# Replacements in a minibinder against a streptococcal SMF family protein

The target, an SMF family protein from Streptococcaceae or possibly one domain of it: MRKEFNQYPSISLLDKNYPSLLKEIYNPPVLLFYQGDLDLLNYPKLAVVGSRKSSPLGLKVTQKIIEELNNKLIIVSGLARGVDTAAHCCALKTGGRTIAVIGSGFNHYYPKENQRLQKFIASNHLLLTEYGPNDPPLSIHFPERNRIIAGLVKAVLVIEAKSRSGSLITCRYALENGREVFAVPGNISDSFSDGCNQLIQEGAKCIMSGLDVLTELF

The starting binder, 64 residues long: PQYPTLEKPKAALAYIEKRYAEELEKFKRAIANGDSPGDIARYKRQLKFLERRIKRFKRYLEDD

Predicted starting complex, target first:
């Protein structure tokens, strides 16, 4: 265990270059391991999250909004299936930058289908984890990871989420730490966006375009 | 990063253990003061979170 601990570089809570927004959260990570360009933490960022089983419409909305952001915000997400993957891929397709926060050590690739995406982000962008190199992707790690996603940003955008979606945990962390929650409304005749519609009813900003996001943050 | 291999996990464990002791004291005071069930539950969740961190970092410091 010890020999592998230093396989990857890290920043600590005590370092002067630790992100100030992340330092403010409840239970900030004491050590954060990284691969890639740490300087990405110093630019304006937006967390983009949503369903792991997103609809084709949810994926299209993800693309539309990220294109409309015009690369003014680094896209932060968790490399999960669905909206997370779409958000990373759309940021890359537009020539933008992205940060991924994962729930395992870097010697694991989860989900397996994102192995190439994880390697690409690690080499060309920024990949972050709280976990040591060989720590497996245990289920408890993913709620814990979501606090870091929310803690890195001033706002979390939820593209598509059901009322019991795990992406709503990220929103709870955002609200707990005084961050903004943005949500895309959905049709009440289906359940794909019930969680988003609930967030809007509870005061989250209704987002209908990337311009709406830019207007709120700039 | 120019640190010896063990300094960061040792420092992290020490910090987390200090945080645990501080939160445990807050929890004991909350019990003694009769704070709301919601506040007591929040302290319990915080202590459990820190316990998981302590266990993980102790595992990192175990033999090679």
């Amino acid at each position: 265990m010890r020999k592998e601990f230093n396989q990857y570089p890290s920043i600590s809570l005590l370092d002067k270059n630790y992100p100030s927004l992340l330092k403010e959260i409840y239970n900030p990570p004491v050590l954060l391991f990284y691969q890639g360009d740490l300087d990405l933490l110093n630019y304006p960022k937006l967390a983009v999250v949503g369903s792991r089983k997103s609809s084709p419409l949810g994926l299209k909305v993800t693309q539309k909004i990220i294109e409309e952001l015009n690369n003014k915000l680094i896209i932060v997400s968790g490399l999960a299936r669905g909206v997370d993957t779409a958000a990373h891929c759309c940021a890359l397709k537009t020539g933008g930058r992205t940060i991924a926060v994962i729930g395992s050590g870097f010697n694991h690739y989860y989900p397996k289908e994102n192995q190439r995406l994880q390697k690409f982000i690690a080499s060309n962008h920024l990949l972050l984890t709280e976990y040591g190199p060989n720590d497996p992707p245990l289920s408890i790690h993913f709620p814990e990871r979501n606090r870091i996603i929310a803690g890195l940003v001033k706002a979390v955008l939820v593209i598509e989420a059901k009322s019991r979606s795990g992406s709503l945990i990220t929103c709870r962390y955002a609200l707990e730490n005084g961050r903004e929650v943005f949500a895309v409304p959905g049709n009440i005749s289906d359940s794909f966006s019930d969680g988003c519609n609930q967030l809007i009813q509870e005061g989250a900003k209704c987002i209908m375009s990337g311009l709406d996001v830019l207007t709120e943050l700039f | 990063p120019q640190y010896p291999t063990l300094e960061k996990p040792k420092a992290a464990l020490a910090y987390i253990e200090k945080r645990y002791a501080e939160e445990l004291e807050k929890f004991k005071r909350a019990i003694a003061n009769g704070d709301s069930p919601g506040d007591i539950a929040r302290y319990k969740r915080q202590l459990k979170f820190l316990e998981r961190r302590i266990k993980r970092f102790k595992r990192y410091l175990e033999d090679d």

The binder lays two helices across a site of mixed chemistry. Helix 1 covers a hydrophobic patch formed by target F5, L13, V30 and L31. Helix 2 runs past target N27 and presents four arginines, R52, R53, R56 and R59, to the target's acidic E130, D135 and E144.

Structures and outcomes alike are computed rather than measured, with each effect drawn from a comparison of predicted interfaces. Every mutant is built on and compared with the template, the best design so far.

## L6A/R59L/Y60R/E62D

L6A/R59L/Y60R/E62D gives a large predicted loss and is set aside. The mutant cannot be placed reliably on the target, so only the old contacts offer clues. In the template, binder L6 rests against target R2, which binder E62 only grazes, and binder R59 pairs with target D135. Binder Y60 fits against target F5, G132 and D135 and hydrogen-bonds to the last two. Losing that ring is a plausible cause, but the four replacements cannot be separated.

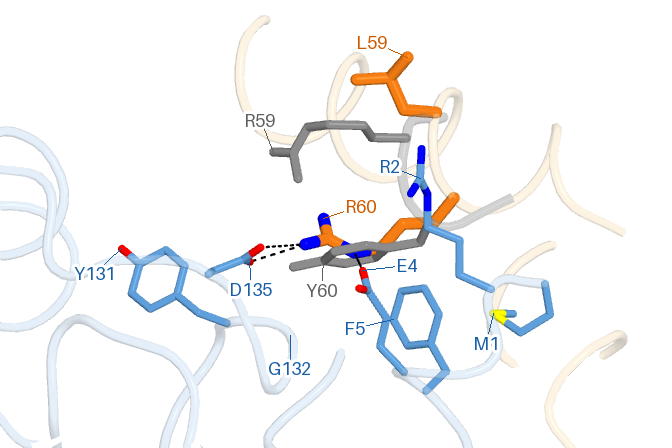
Binder Y60R and R59L near target R2, F5, G132 and D135, with old side chains in gray, new ones in orange and target residues in blue. Throughout, dashed lines are the polar contacts of just the one model drawn; a bond that most other predictions lack is treated as absent in the text.

## R42K

R42K leaves the prediction essentially unchanged, and the template stays. Binder R42, in helix 2, only brushes target Y26, and the lysine finds no lasting partner. Exchanging one long cation for another probably matters little at such a marginal contact.

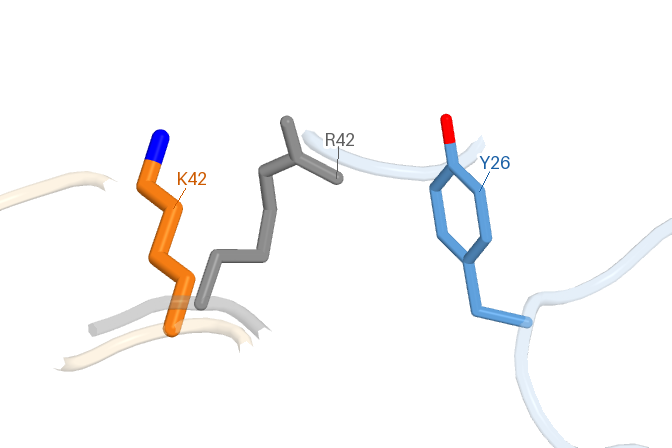
Binder R42K beside target Y26.

## R56H

A large predicted loss follows from R56H, which is dropped. Binder R56 lies against target Y131 and holds target E130 through both a salt bridge and a hydrogen bond to its backbone. With histidine, no dependable binding arrangement emerges. The shorter, rigid and mostly neutral ring may fit poorly along this acidic stretch, though this mutant alone cannot distinguish shape from charge.

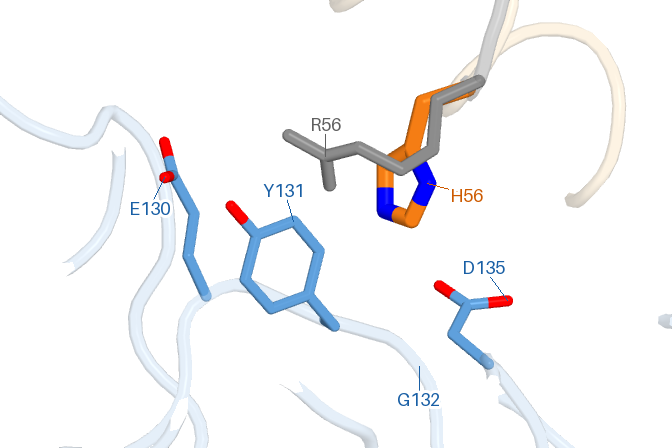
Binder R56H with target E130, Y131, G132 and D135.

## Y60F

Y60F produces a predicted loss, so the template keeps its tyrosine. Removing the hydroxyl from this helix 2 residue eliminates the hydrogen bonds to target D135 and the backbone of target G132. The ring still meets G132, but now touches target F33 instead of F5 and D135. The hydroxyl therefore seems to supply polar contacts and to help position the ring.

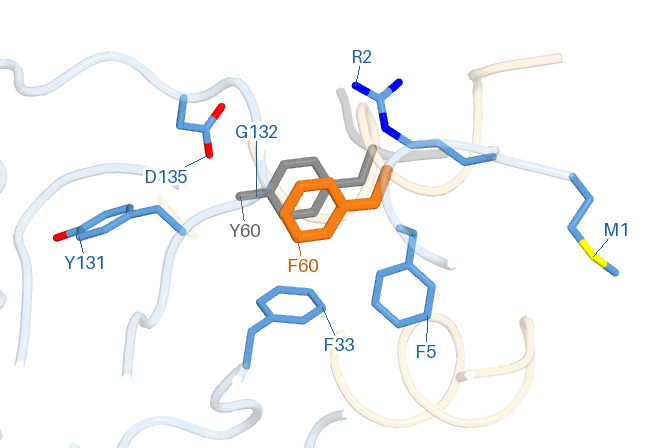
Binder Y60F among target F5, F33, G132 and D135.

## R59Y

R59Y brings a predicted gain and becomes the template. Near the end of helix 2, binder position 59 gives up its salt bridge to target D135 and instead lies against target R2, with a hydrogen bond from the binder backbone. Elsewhere, binder P9 reaches target M1, and binder R19 and Q46 add hydrogen bonds to target N27 and Y26, respectively. Some contacts lapse, including the salt bridge from binder R56 to target E130. An aromatic ring makes a good partner for arginine, which may help the helix engage the target's N-terminus.

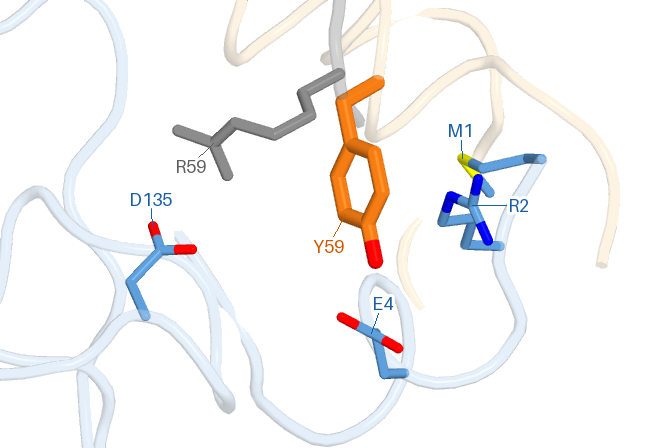
Binder R59Y with target M1, R2, E4 and D135.

## F49L

With F49L there is no clear predicted gain or loss, and the template is unchanged. Binder F49, in helix 2, spans target N27, E144 and R147, whereas the smaller leucine retains only R147. Other contacts shift both ways: binder R53 loses its salt bridge to target E144 but gains a hydrogen bond to the backbone of target N27. The aromatic ring appears dispensable here.

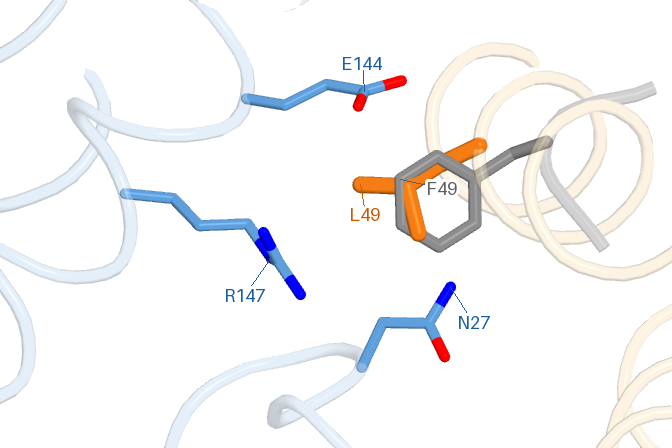
Binder F49L next to target N27, E144 and R147.

## P9F/Q46S/F57Y/D63E

P9F/Q46S/F57Y/D63E yields a predicted gain, and all four replacements enter the template. In helix 1, binder F9 keeps the proline's contacts with target M1 and F5 and extends to target L31 and F33. In helix 2, S46 preserves the hydrogen bond to target N27 but leaves target Y26, and Y57 sits on target L31 as the phenylalanine does. Binder E63 lacks the aspartate's hydrogen bond to the backbone of target M1.

The binder's N-terminal loop also settles onto the target, including a backbone pairing between binder Q2 and target S10. Fuller coverage of the hydrophobic patch by F9 is an attractive explanation, but no mutant isolates it.

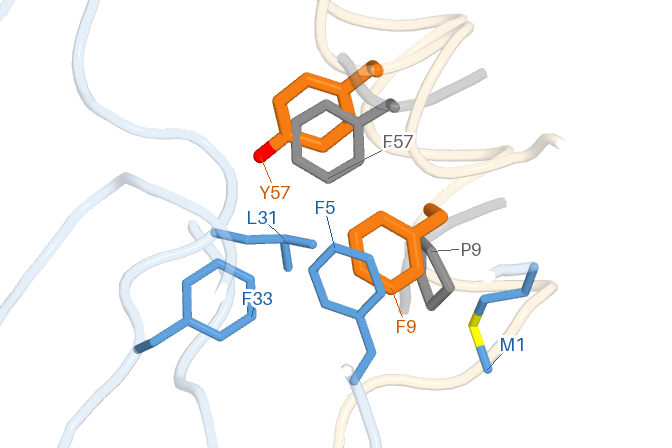
Binder P9F and F57Y with target M1, F5, L31 and F33.

## K8I/R19L/S46T/R56N

The result for K8I/R19L/S46T/R56N is a large predicted loss, and none of it is kept. In the template, binder K8 forms a salt bridge with target D15, binder R19 and S46 hydrogen-bond to target N27, and binder R56 again pairs with target E130. All these links disappear. The new I8 and L19 only skim the target, while T46 and N56 make no persistent contact. Stripping polar contacts from both helices at once probably adds up, although each replacement's share is unknown.

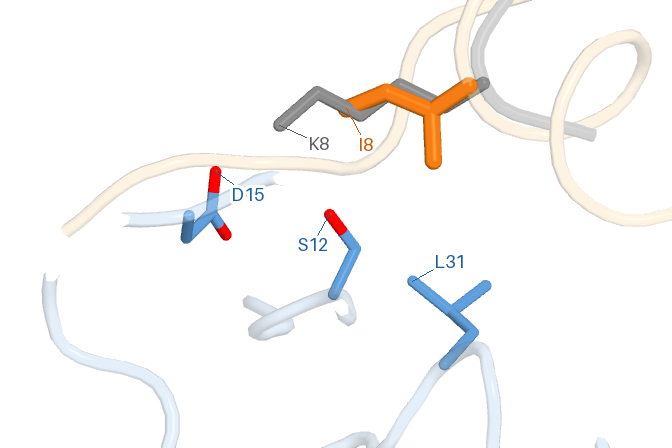
Binder K8I near target S12, D15 and L31.

## Y59R

Y59R is neutral in the prediction, so tyrosine stays. The restored binder arginine leaves target R2 and recovers its salt bridge to target D135, while binder E62 loses its own salt bridge to R2. The earlier advantage of tyrosine thus seems to depend on the surrounding sequence, and in this template either arrangement serves.

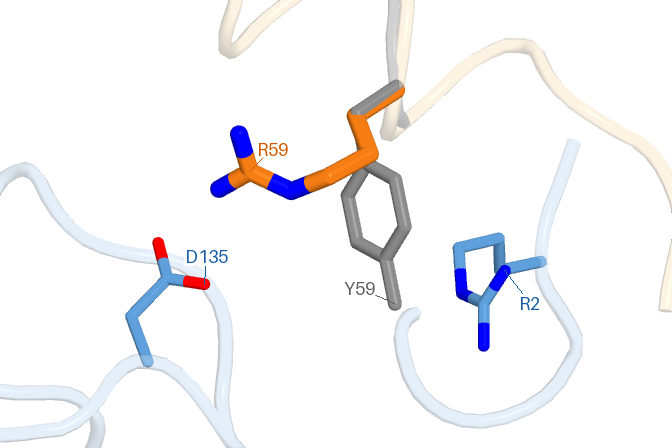
Binder Y59R with target R2 and D135.

## P1E/R19Y/Y57K/Y60W

P1E/R19Y/Y57K/Y60W incurs a large predicted loss and is discarded. Binder E1 loses the proline's contact with target P9, while binder Y19 still engages target N27. Binder K57 scarcely reaches target L31, putting a charge where a ring covers a hydrophobic side chain in the template. Binder W60 spreads onto target L31 and F33 but lacks the tyrosine's hydrogen bonds to target G132 and D135. Given Y60F, those missing bonds probably contribute, though they need not explain the whole loss.

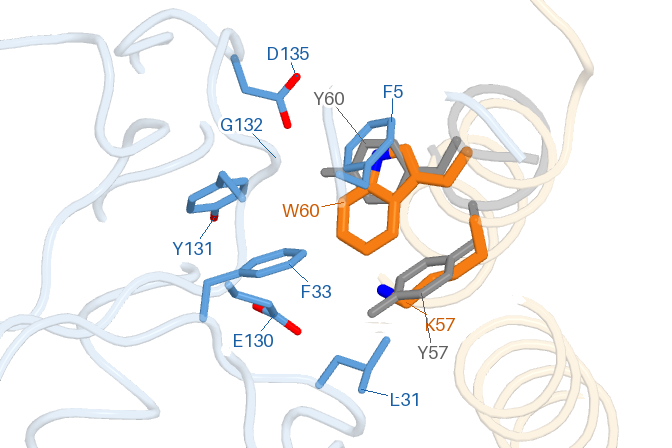
Binder Y60W and Y57K among target F5, L31, F33, G132 and D135.

## R56L

R56L makes little difference to the prediction and is not carried forward. The binder leucine has only glancing contact with target Y131 and D135 and cannot pair with target E130. Meanwhile, binder R53 regains a salt bridge to target E144, which may compensate. Positive charge at position 56 is evidently optional in this template. The loss with R56H may therefore reflect histidine's shape, its weaker preference for helices or the earlier sequence around it.

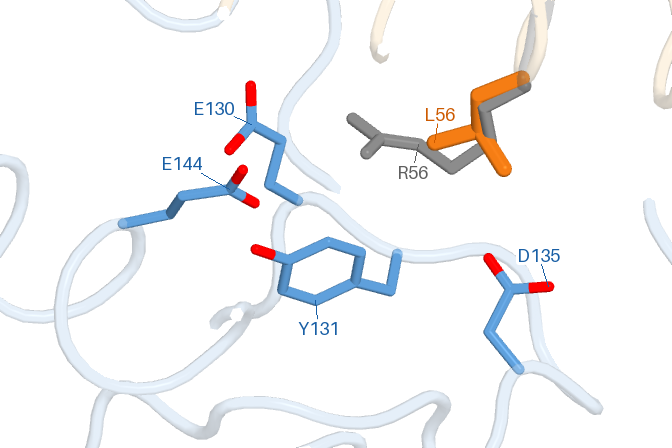
Binder R56L with target E130, Y131, D135 and E144.

## L6R/R19K/L50R/R56I

For L6R/R19K/L50R/R56I the predicted loss is large, and the template stands. Binder R6 leans on target M1, and binder R50 exchanges the leucine's packing against target N27 for a hydrogen bond. Binder K19 lets go of N27, and binder I56 holds neither target E130 nor Y131. Since leucine is tolerated at position 56, the missing salt bridge is an insufficient explanation. The β-branched isoleucine may suit the helix less well, or the other replacements may be responsible.

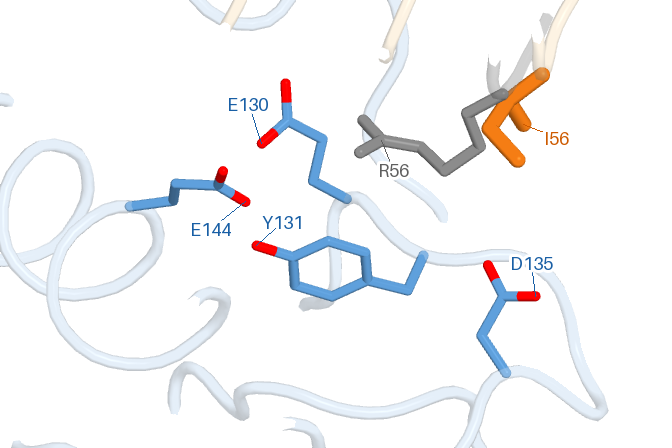
Binder R56I near target E130, Y131, D135 and E144.

## Y15H

The prediction holds level with Y15H, and the template retains tyrosine. Either ring at this helix 1 position lies against target L13 and V30, with no contacts changing elsewhere. A smaller, more polar ring apparently covers this part of the hydrophobic patch adequately.

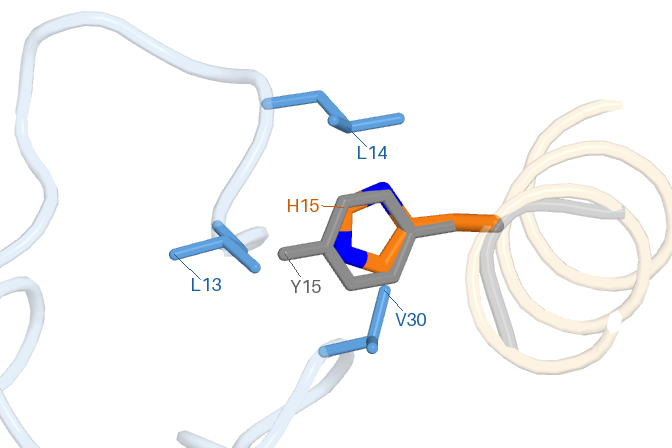
Binder Y15H beside target L13, L14 and V30.

## L6A

L6A has no appreciable predicted effect and is not adopted. At the start of helix 1, both leucine and alanine make only fleeting contact with target M1, so there is little to lose. This hints that L6A is not the main problem in L6A/R59L/Y60R/E62D, although the templates differ.

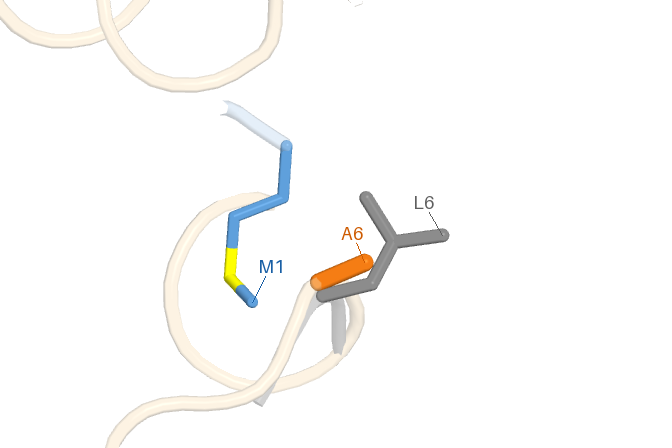
Binder L6A beside target M1.

## L61F

L61F leads to a predicted loss, and leucine remains. At the end of helix 2, both residues make the same backbone hydrogen bond with target M1. Farther away, binder K8 trades its salt bridge with target D15 for contact with target L31, and binder R56 gains a salt bridge to target E144. These contacts do not clearly explain the result.

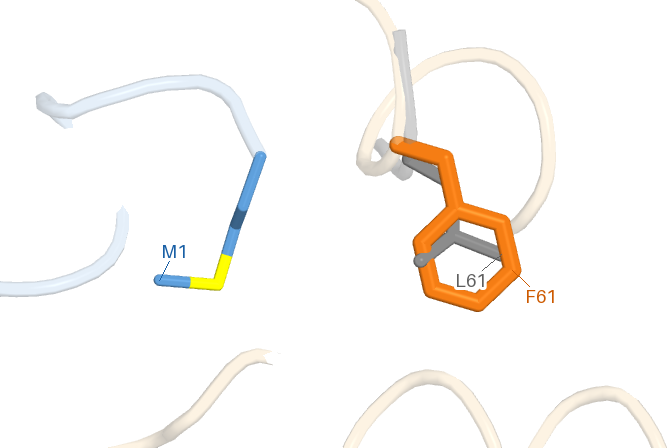
Binder L61F next to target M1.

## Y57I

Y57I causes a large predicted loss and is left behind. Binder Y57 rests on target L31, whereas isoleucine makes no stable contact. Its neighbors on helix 2 also suffer: R56 loses its salt bridge to target E130, and Y60 no longer lies against target D135. Hydrophobicity alone seems insufficient, and the reach of an aromatic ring may be what seats this part of the helix.

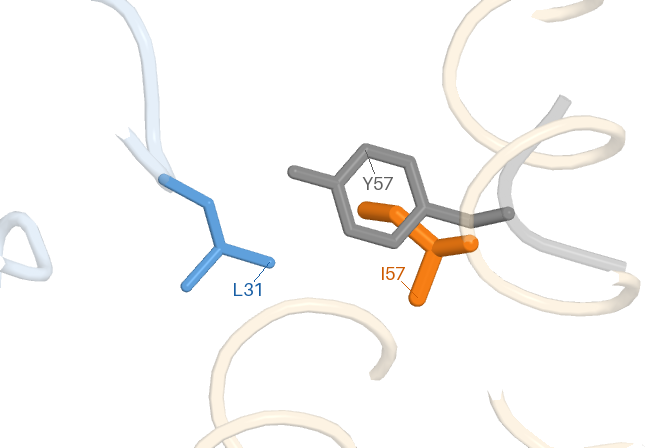
Binder Y57I with target L31.

## F49L on the P9F/Q46S/F57Y/D63E template

On this template, F49L gives a predicted gain and is kept. The binder leucine now maintains all of the phenylalanine's contacts, with target N27, E144 and R147. Earlier in helix 2, binder R42 meets target E176, and binder R45 forms a salt bridge with E176 while lying along target R172. Binder R19 loses its hydrogen bond to target N27. The smaller side chain may let the helix settle toward this additional surface, an effect that seems to depend on the replacements acquired since the first F49L mutant.

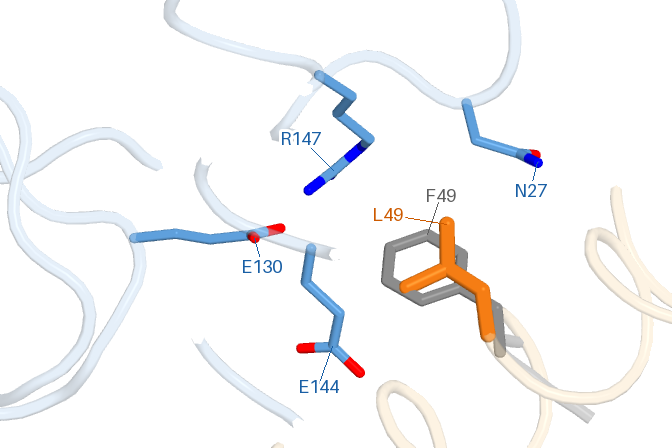
Binder F49L with target N27, E130, E144 and R147.

## The final design: P9F/Q46S/F49L/F57Y/R59Y/D63E

The best design overall shows a large predicted gain over the start, and its interface is modelled with confidence.

Its sequence: PQYPTLEKFKAALAYIEKRYAEELEKFKRAIANGDSPGDIARYKRSLKLLERRIKRYKYYLEED

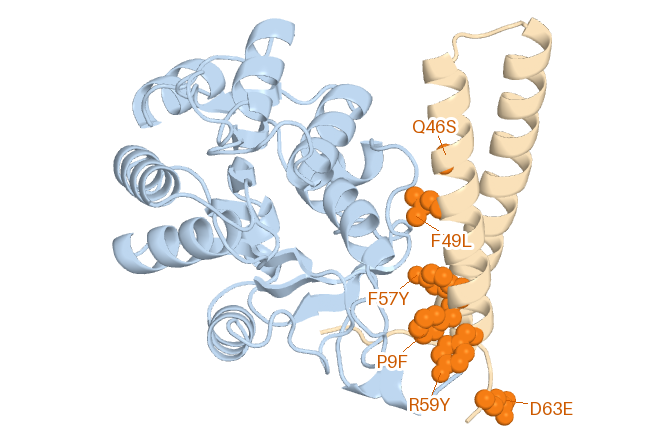
The whole final complex, with the target in pale blue, the binder in pale orange and side chains that differ from the start as orange spheres.

## What this target wants from a binder

The predictions most clearly favor two aromatic residues on binder helix 2. Position 57 does well with phenylalanine or tyrosine over target L31. Position 60 prefers tyrosine, whose ring meets target F5 while its hydroxyl reaches target G132 and D135. On helix 1, binder F9, A12, Y15 and I16 cover the hydrophobic patch, although F9 is supported only as part of a group and histidine also serves at 15.

Along the polar part of the site, the favored design pairs binder R45, R52 and R53 with target E176, E144 and E130, respectively, and binder K8 with target D15. None of these is tested alone. Binder position 56 accepts arginine or leucine, and 59 accepts tyrosine or arginine in the later template. Leucine is favored at 49 only once P9F/Q46S/F57Y/D63E is present, so a neutral replacement can merit another look after the template changes.

The predictions argue against removing the hydroxyl at binder position 60, and against isoleucine at 57, histidine at 56 or phenylalanine at 61. They also disfavor giving up several polar contacts across both helices at once.